# Side-chain swaps in a minibinder for Mycoplasma ribonucleotide reductase

A phenylalanine on a loop marks this site on Mycoplasma ribonucleotide reductase. Around it lie a leucine, a second phenylalanine and a polar group of asparagines, arginines and aspartates.

Target sequence: MLLAYISRTNNIQNIVNKLSLDAKSIINISDNPDLILEQDFCLLTYTDFLGQIPDIVLSFLSKNSLKLKAVAGSGNRNFGRNFCGAAKKIQELYHVPIVALFELSGDDESIRNFKEFLITH

Starting binder, 77 residues: PSEIEREINRMKDELLALVAKHRSELSPKINQQFIDKIEEVHDNMMANAPDLSPQSVQNTLDEMVQQHEDLVEKARQ

Modelled complex:
């Protein structure tokens, strides 16, 4: 499964780097905002102010929702109820499973489990 | 207060100063929403202070600074 990601800080980029996926399986949304994906993908996103979905993610999904099959989030638990709010909203809007919720740059076990999901689906 | 609690208080003060610095660039509603978020995050972190590290406080500050910068940049467009 393709991984499409967006990173505002280094947290999501660090997760992506640790995943060590084939470069062909990875889409950086910031570098490819208008790209139309022809394969199933998982979205890895941060959460915007007040638990919102980032505008760039909404725009990307407006063009790619049919191939979206899973969502993952990274966030900061210090934000309380807004922790990974974008991933939760995407799950509700697009009826896709949340397959991972990372705190910041994640831990080794969580990253290993997420890689297993991406490789086997 | 403990050292980590002082760090959390400094984070709140820095964020409130950031809001004041850019007050005229955002609507009163957005400014108040951000202030309310600062207070909520501060109170949540104080309640969990024994479990937090200085790095956790710095990460939270950096993220909220970035959220505020994004709001200001959006308003300028």
């Amino acid at each position: 499964m393709l991984l499409a990601y967006i990173s505002r800080t280094n947290n999501i980029q660090n997760i992506v780097n640790k995943l060590s996926l084939d470069a062909k399986s990875i889409i950086n949304i910031s570098d490819n905002p208008d790209l139309i994906l022809e394969q199933d993908f998982c979205l890895l996103t941060y959460t915007d102010f007040l638990g919102q979905i980032p505008d760039i993610v909404l725009s990307f999904l407006s063009k790619n929702s049919l191939k979206l099959k899973a969502v993952a989030g990274s966030g900061n638990r210090n934000f309380g109820r807004n922790f990974c709010g974008a991933a939760k909203k995407i799950q509700e809007l697009y009826h896709v499973p949340i397959v991972a919720l990372f705190e910041l740059s994640g831990d080794d076990e969580s990253i290993r489990n997420f890689k297993e999901f991406l490789i086997t689906h | 207060p403990s050292e980590i609690e002082r760090e959390i208080n400094r984070m709140k003060d820095e964020l409130l100063a950031l809001v004041a610095k850019h007050r005229s660039e955002l609507s009163p509603k957005i400014n108040q929403q951000f202030i309310d978020k600062i207070e909520e995050v501060h109170d949540n972190m104080m309640a969990n202070a024994p479990d937090l590290s200085p790095q956790s406080v710095q990460n939270t500050l950096d993220e909220m600074v970035q959220q505020h910068e994004d709001l200001v940049e959006k308003a300028r467009q």

The binder meets the site with helices 2 and 3, which rest against target F49, L50 and F79 and make polar contacts with target R8, D55, N76, N78 and R81. All structures and outcomes here come from computer predictions of the complex, and none is measured. Each design is built from, and compared with, the best so far, called the incumbent.

## Design 1: E40Y

E40Y, in binder helix 2, is favored by the calculation. The glutamate forms a salt bridge with target R81. Tyrosine instead lies against that arginine and hydrogen-bonds to both its side chain and its backbone. This broader contact may be worth more than an exposed charge pair, and the design becomes the incumbent.

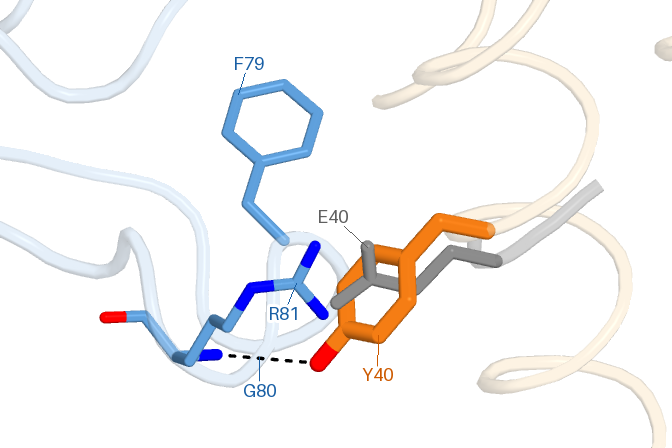
E40Y, with the old side chain in gray, the new one in orange and target F79, G80 and R81 in blue. Each close-up shows one of several predicted models, with close polar atoms joined by dashes; only those that persist from model to model count as bonds in the text.

## Design 2: L52W+K74R

The calculation strongly disfavors L52W+K74R. In the incumbent, loop residue L52 grazes target N78, and K74 in helix 3 pairs with target D55. The variant cannot be placed reliably on the target. Tryptophan may be too bulky for the loop, but neither swap is isolated, and both are dropped.

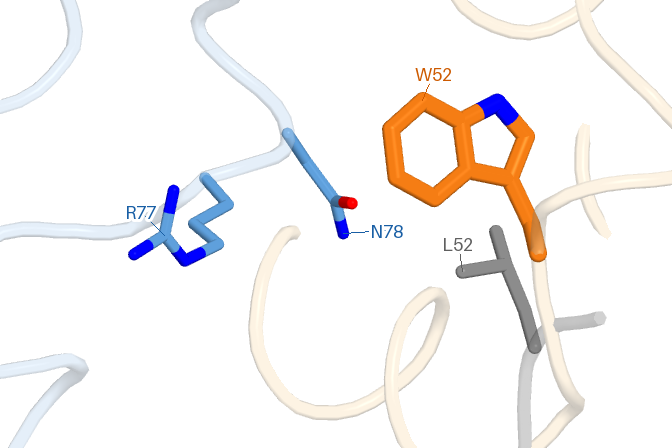
L52W beside target R77 and N78.

## Design 3: S56P+M64Q

S56P+M64Q, both in helix 3, is heavily disfavored and is discarded. Binder S56 normally hydrogen-bonds to target N78, while M64 rests on target F79. With the swaps, no dependable complex emerges. Proline removes a hydroxyl and constrains the backbone, and glutamine puts a polar amide beside an aromatic ring, so either could be responsible.

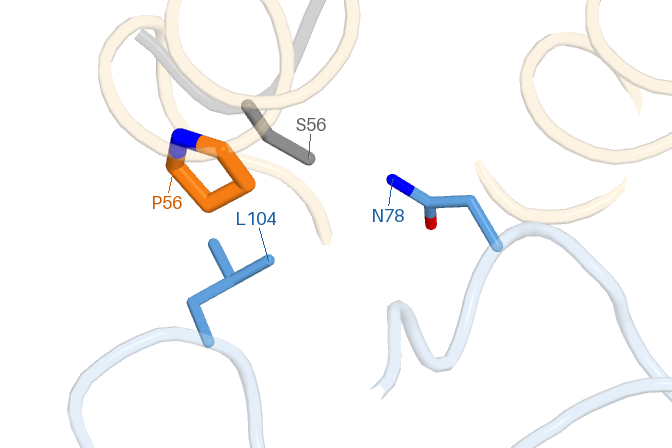
S56P with target N78 and L104.

## Design 4: Q33E+Q67M

Q33E+Q67M is disfavored by the calculation, so the incumbent stays. In helix 3, methionine extends the reach of position 67 from target F49 to target R8 and F79 as well. However, E33 in helix 2 only skims target F49 and L50, where glutamine sits snugly, and binder D70 loses its salt bridge to target R8. These losses plausibly outweigh the added packing.

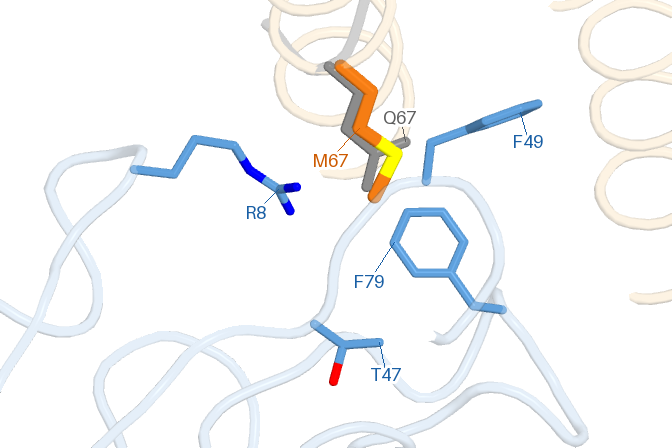
Q67M among target R8, T47, F49 and F79.

## Design 5: S56A

On its own, S56A is strongly disfavored and is not kept. Alanine lacks the hydroxyl that bonds to target N78, and the binder's placement becomes uncertain. Since alanine generally suits helices, the result suggests a need for polar contact here, or a role for serine in shaping this end of helix 3.

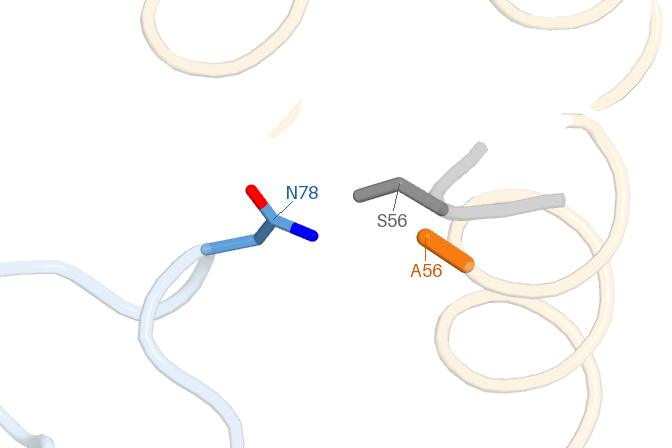
S56A next to target N78.

## Design 6: L52Q

The calculation is indifferent to L52Q. Glutamine turns the loop's faint touch on target N78 into a hydrogen bond, and binder Y40 gains contact with target G80. Meanwhile binder S56 loses its own bond to that asparagine. One bond appears to stand in for another, and the incumbent keeps leucine.

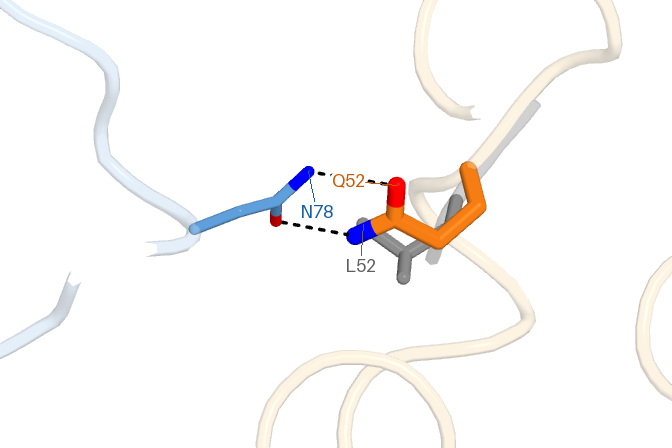
L52Q alongside target N78.

## Design 7: K74Y

K74Y is neither favored nor disfavored, and lysine stays. The salt bridge to target D55 disappears and tyrosine finds no lasting partner, while binder Y40 again picks up target G80. The charge pair near the end of helix 3 seems to contribute little, as is common where water competes for both partners.

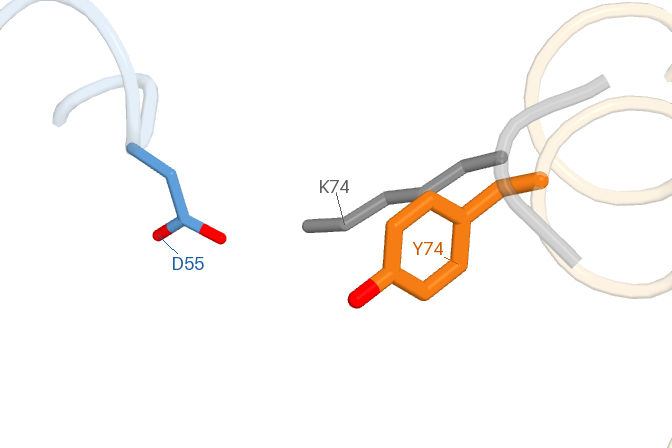
K74Y with target D55.

## Design 8: E63G

E63G is disfavored by a wide margin. From the middle of helix 3, the incumbent's glutamate hydrogen-bonds to target N11 and N76 and also leans on the latter. The glycine variant has no trustworthy docked arrangement. Losing those bonds and loosening the helix could both contribute, and E63 is retained.

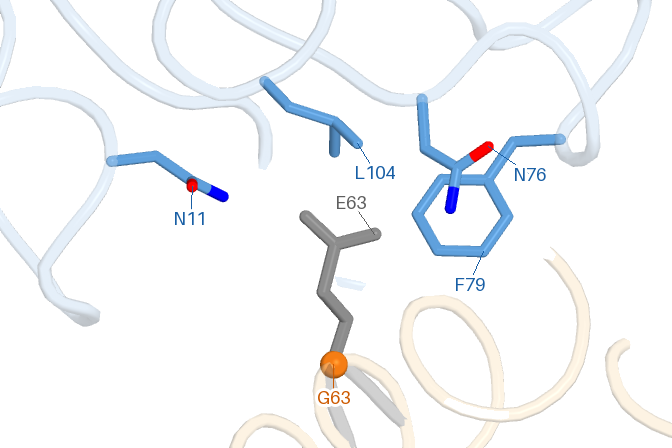
E63G laid onto the incumbent's pose, with target N11, N76, F79 and L104.

## Design 9: M45Q

The calculation sharply disfavors M45Q in helix 2, leaving the incumbent unchanged. Methionine presses against target N78, whereas with glutamine the prediction settles on no convincing complex. Although its neighbor is polar, this position may need a nonpolar side chain, either to cradle the asparagine or to support the binder's own fold.

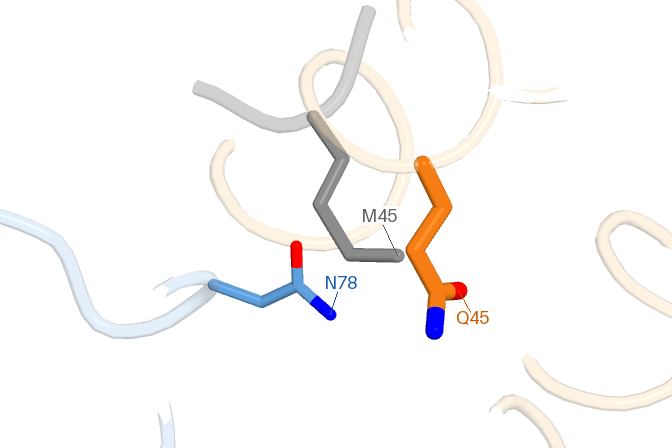
M45Q near target N78.

## Design 10: K37F+Q67D

K37F+Q67D is favored by the calculation, and both swaps enter the incumbent. Phenylalanine in helix 2 gives up lysine's hydrogen bond to the backbone of target F49, but keeps the packing against target F49 and F79 and adds L50. Aspartate in helix 3 trades contact with target F49 for a salt bridge to target R8. Binder Y40 also reaches target G80.

There is a possible cost, since binder D67 and D70 both sit near the like charge of target D48. A ring among nonpolar side chains and a new charge pair are both plausible gains, but their shares cannot be separated.

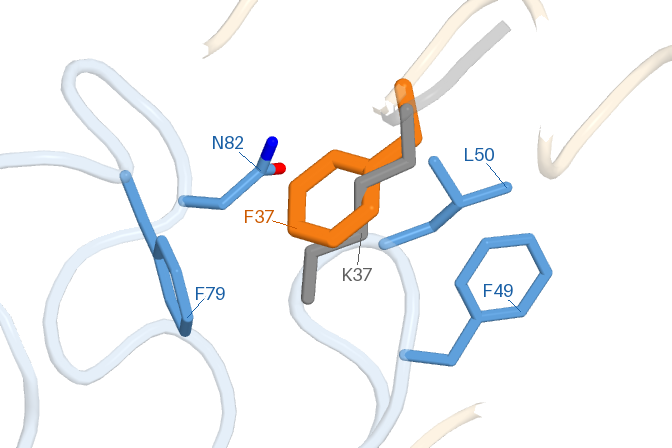
K37F among target F49, L50, F79 and N82.

## Design 11: L52K

L52K comes out about level with the incumbent and is not carried forward. Lysine hydrogen-bonds to target N78, which leucine hardly reaches, and binder D67 is no longer close to target D48. Both changes look helpful, so the contacts do not explain the flat result.

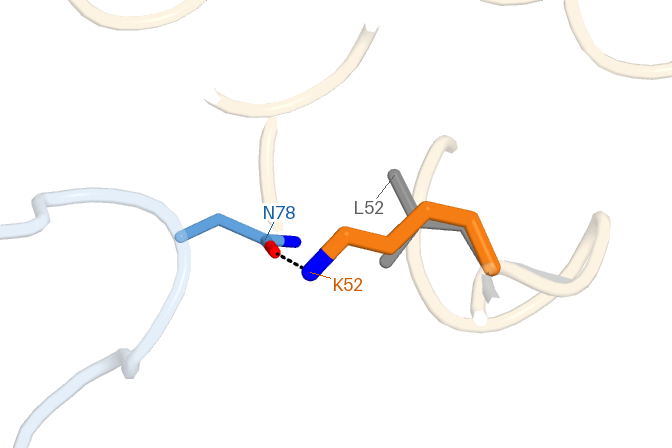
L52K beside target N78.

## Design 12: L52Q

Made on the incumbent carrying F37 and D67, L52Q is favored and is adopted. As in design 6, glutamine bonds to target N78 while binder S56 lets go of it. This time binder D67 also settles against target F49, which may account for the difference. The value of this swap appears to depend on the rest of the interface.

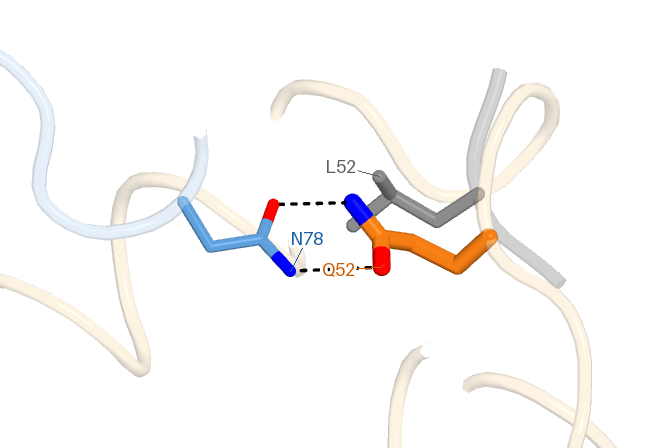
L52Q and target N78.

## Design 13: Y40E

The reversion Y40E is disfavored by the calculation. Glutamate restores the salt bridge to target R81, at the price of tyrosine's packing against target G80 and R81 and its bond to the arginine's backbone. Covering this loop seems more useful than matching its charge, and Y40 stays.

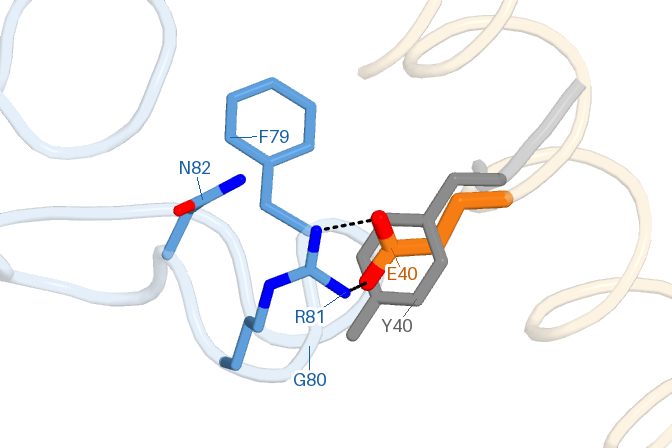
Y40E with target F79, G80, R81 and N82.

## Design 14: F34M

The calculation favors F34M in helix 2, making this design the incumbent. Both side chains lie against target F49, and no contact changes elsewhere, so the contacts leave the gain unexplained. A flexible, unbranched methionine may simply fit against the target's ring more comfortably.

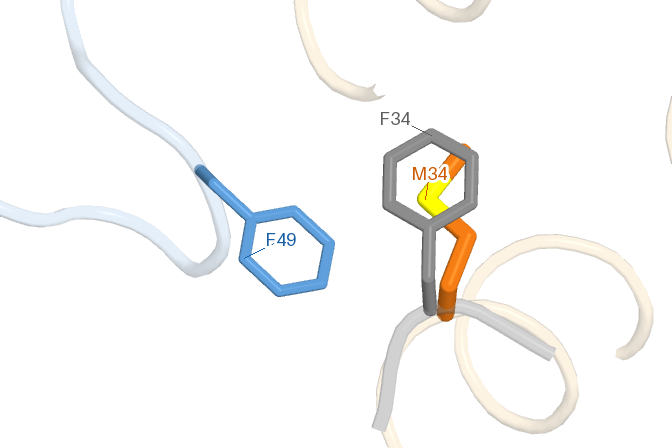
F34M next to target F49.

## Design 15: Y40E

With M34 in place, Y40E is again disfavored. The exchange is the same: a salt bridge to target R81 replaces the backbone hydrogen bond and the packing along target G80 and R81. The preference for tyrosine holds across different backgrounds, and the incumbent keeps it.

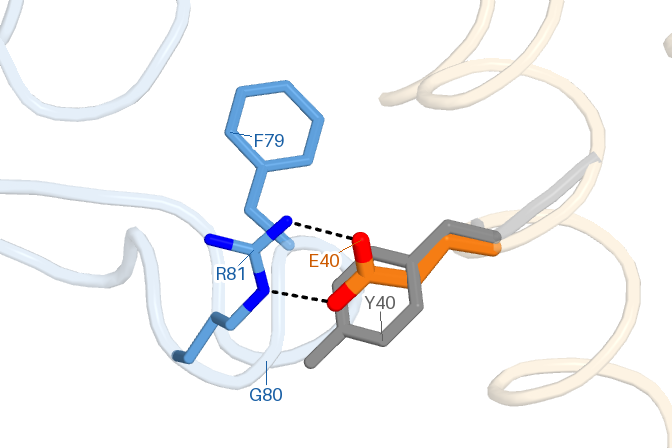
Y40E beside target F79, G80 and R81.

## Design 16: Q33L

Q33L makes little difference to the calculation, and glutamine remains. Leucine touches target F49 and L50 just as glutamine does. This helix 2 position seems to accept either uncharged side chain, with no evident reward for extra hydrophobicity.

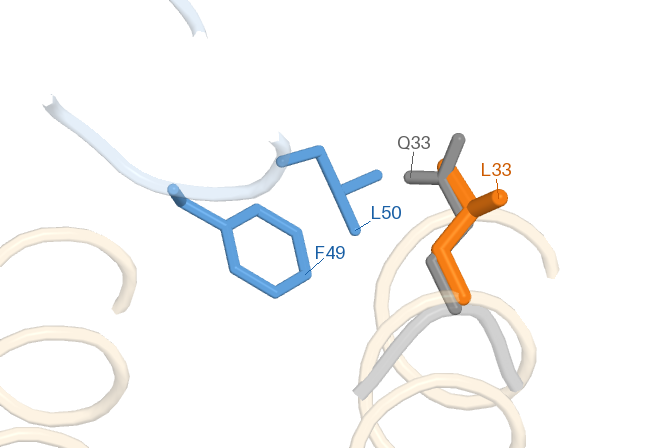
Q33L with target F49 and L50.

## Design 17: M34I

M34I is disfavored and is set aside. Isoleucine still meets target F49, and new contacts join binder F37 to target N82 and binder H68 to target F49. However, binder Q33 leaves target F49 and L50, and binder N59 leaves target L104. Branching close to the backbone may shift how the helices sit on the site.

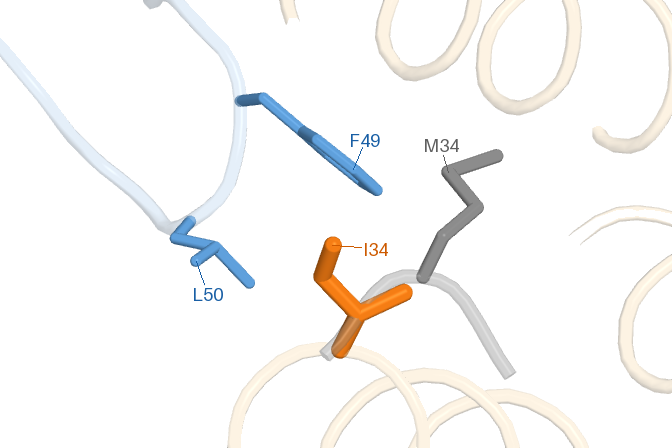
M34I near target F49 and L50.

## The final design: F34M+K37F+E40Y+L52Q+Q67D

Design 14 is the best overall. The calculation strongly favors it over the starting binder, and its interface is predicted with confidence.

Final sequence: PSEIEREINRMKDELLALVAKHRSELSPKINQQMIDFIEYVHDNMMANAPDQSPQSVQNTLDEMVQDHEDLVEKARQ

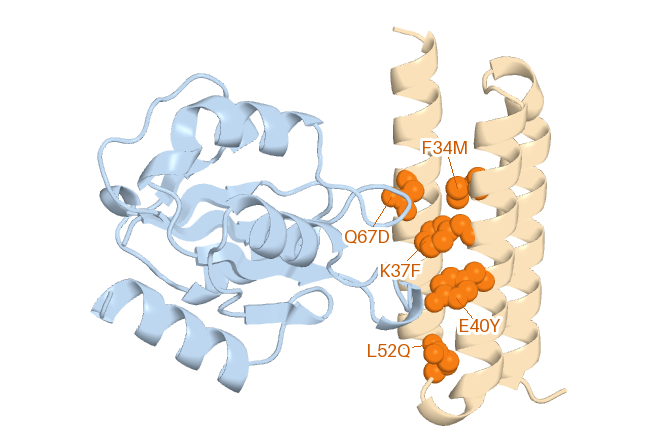
The whole final complex, with the target in pale blue, the binder in pale orange and side chains that differ from the start as orange spheres.

## What this target wants from a binder

The predictions favor nonpolar cover for target F49, L50 and F79. Binder F37 spans all three, supported by Q33, M34, V41, M64 and L71. At binder position 34, methionine is preferred to phenylalanine or isoleucine. At position 40, a tyrosine lying along target G80 and R81 is preferred to glutamate.

The target's asparagines appear to need closely fitted partners. Binder N44, Q52 and T60 hydrogen-bond to target N78, with M45 packed beside it, and binder E63 bonds to target N11 and N76. Binder aspartates 67 and 70 pair with target R8 despite the nearby target D48, though D67 is tested only together with F37.

The predictions argue most strongly against reducing binder S56 to alanine or E63 to glycine, and against polar glutamine in place of M45. L52W+K74R and S56P+M64Q are also best avoided, as, less severely, is Q33E+Q67M. There is more freedom at the edges, where binder position 33 accepts leucine and position 74 can give up its salt bridge at little computed cost.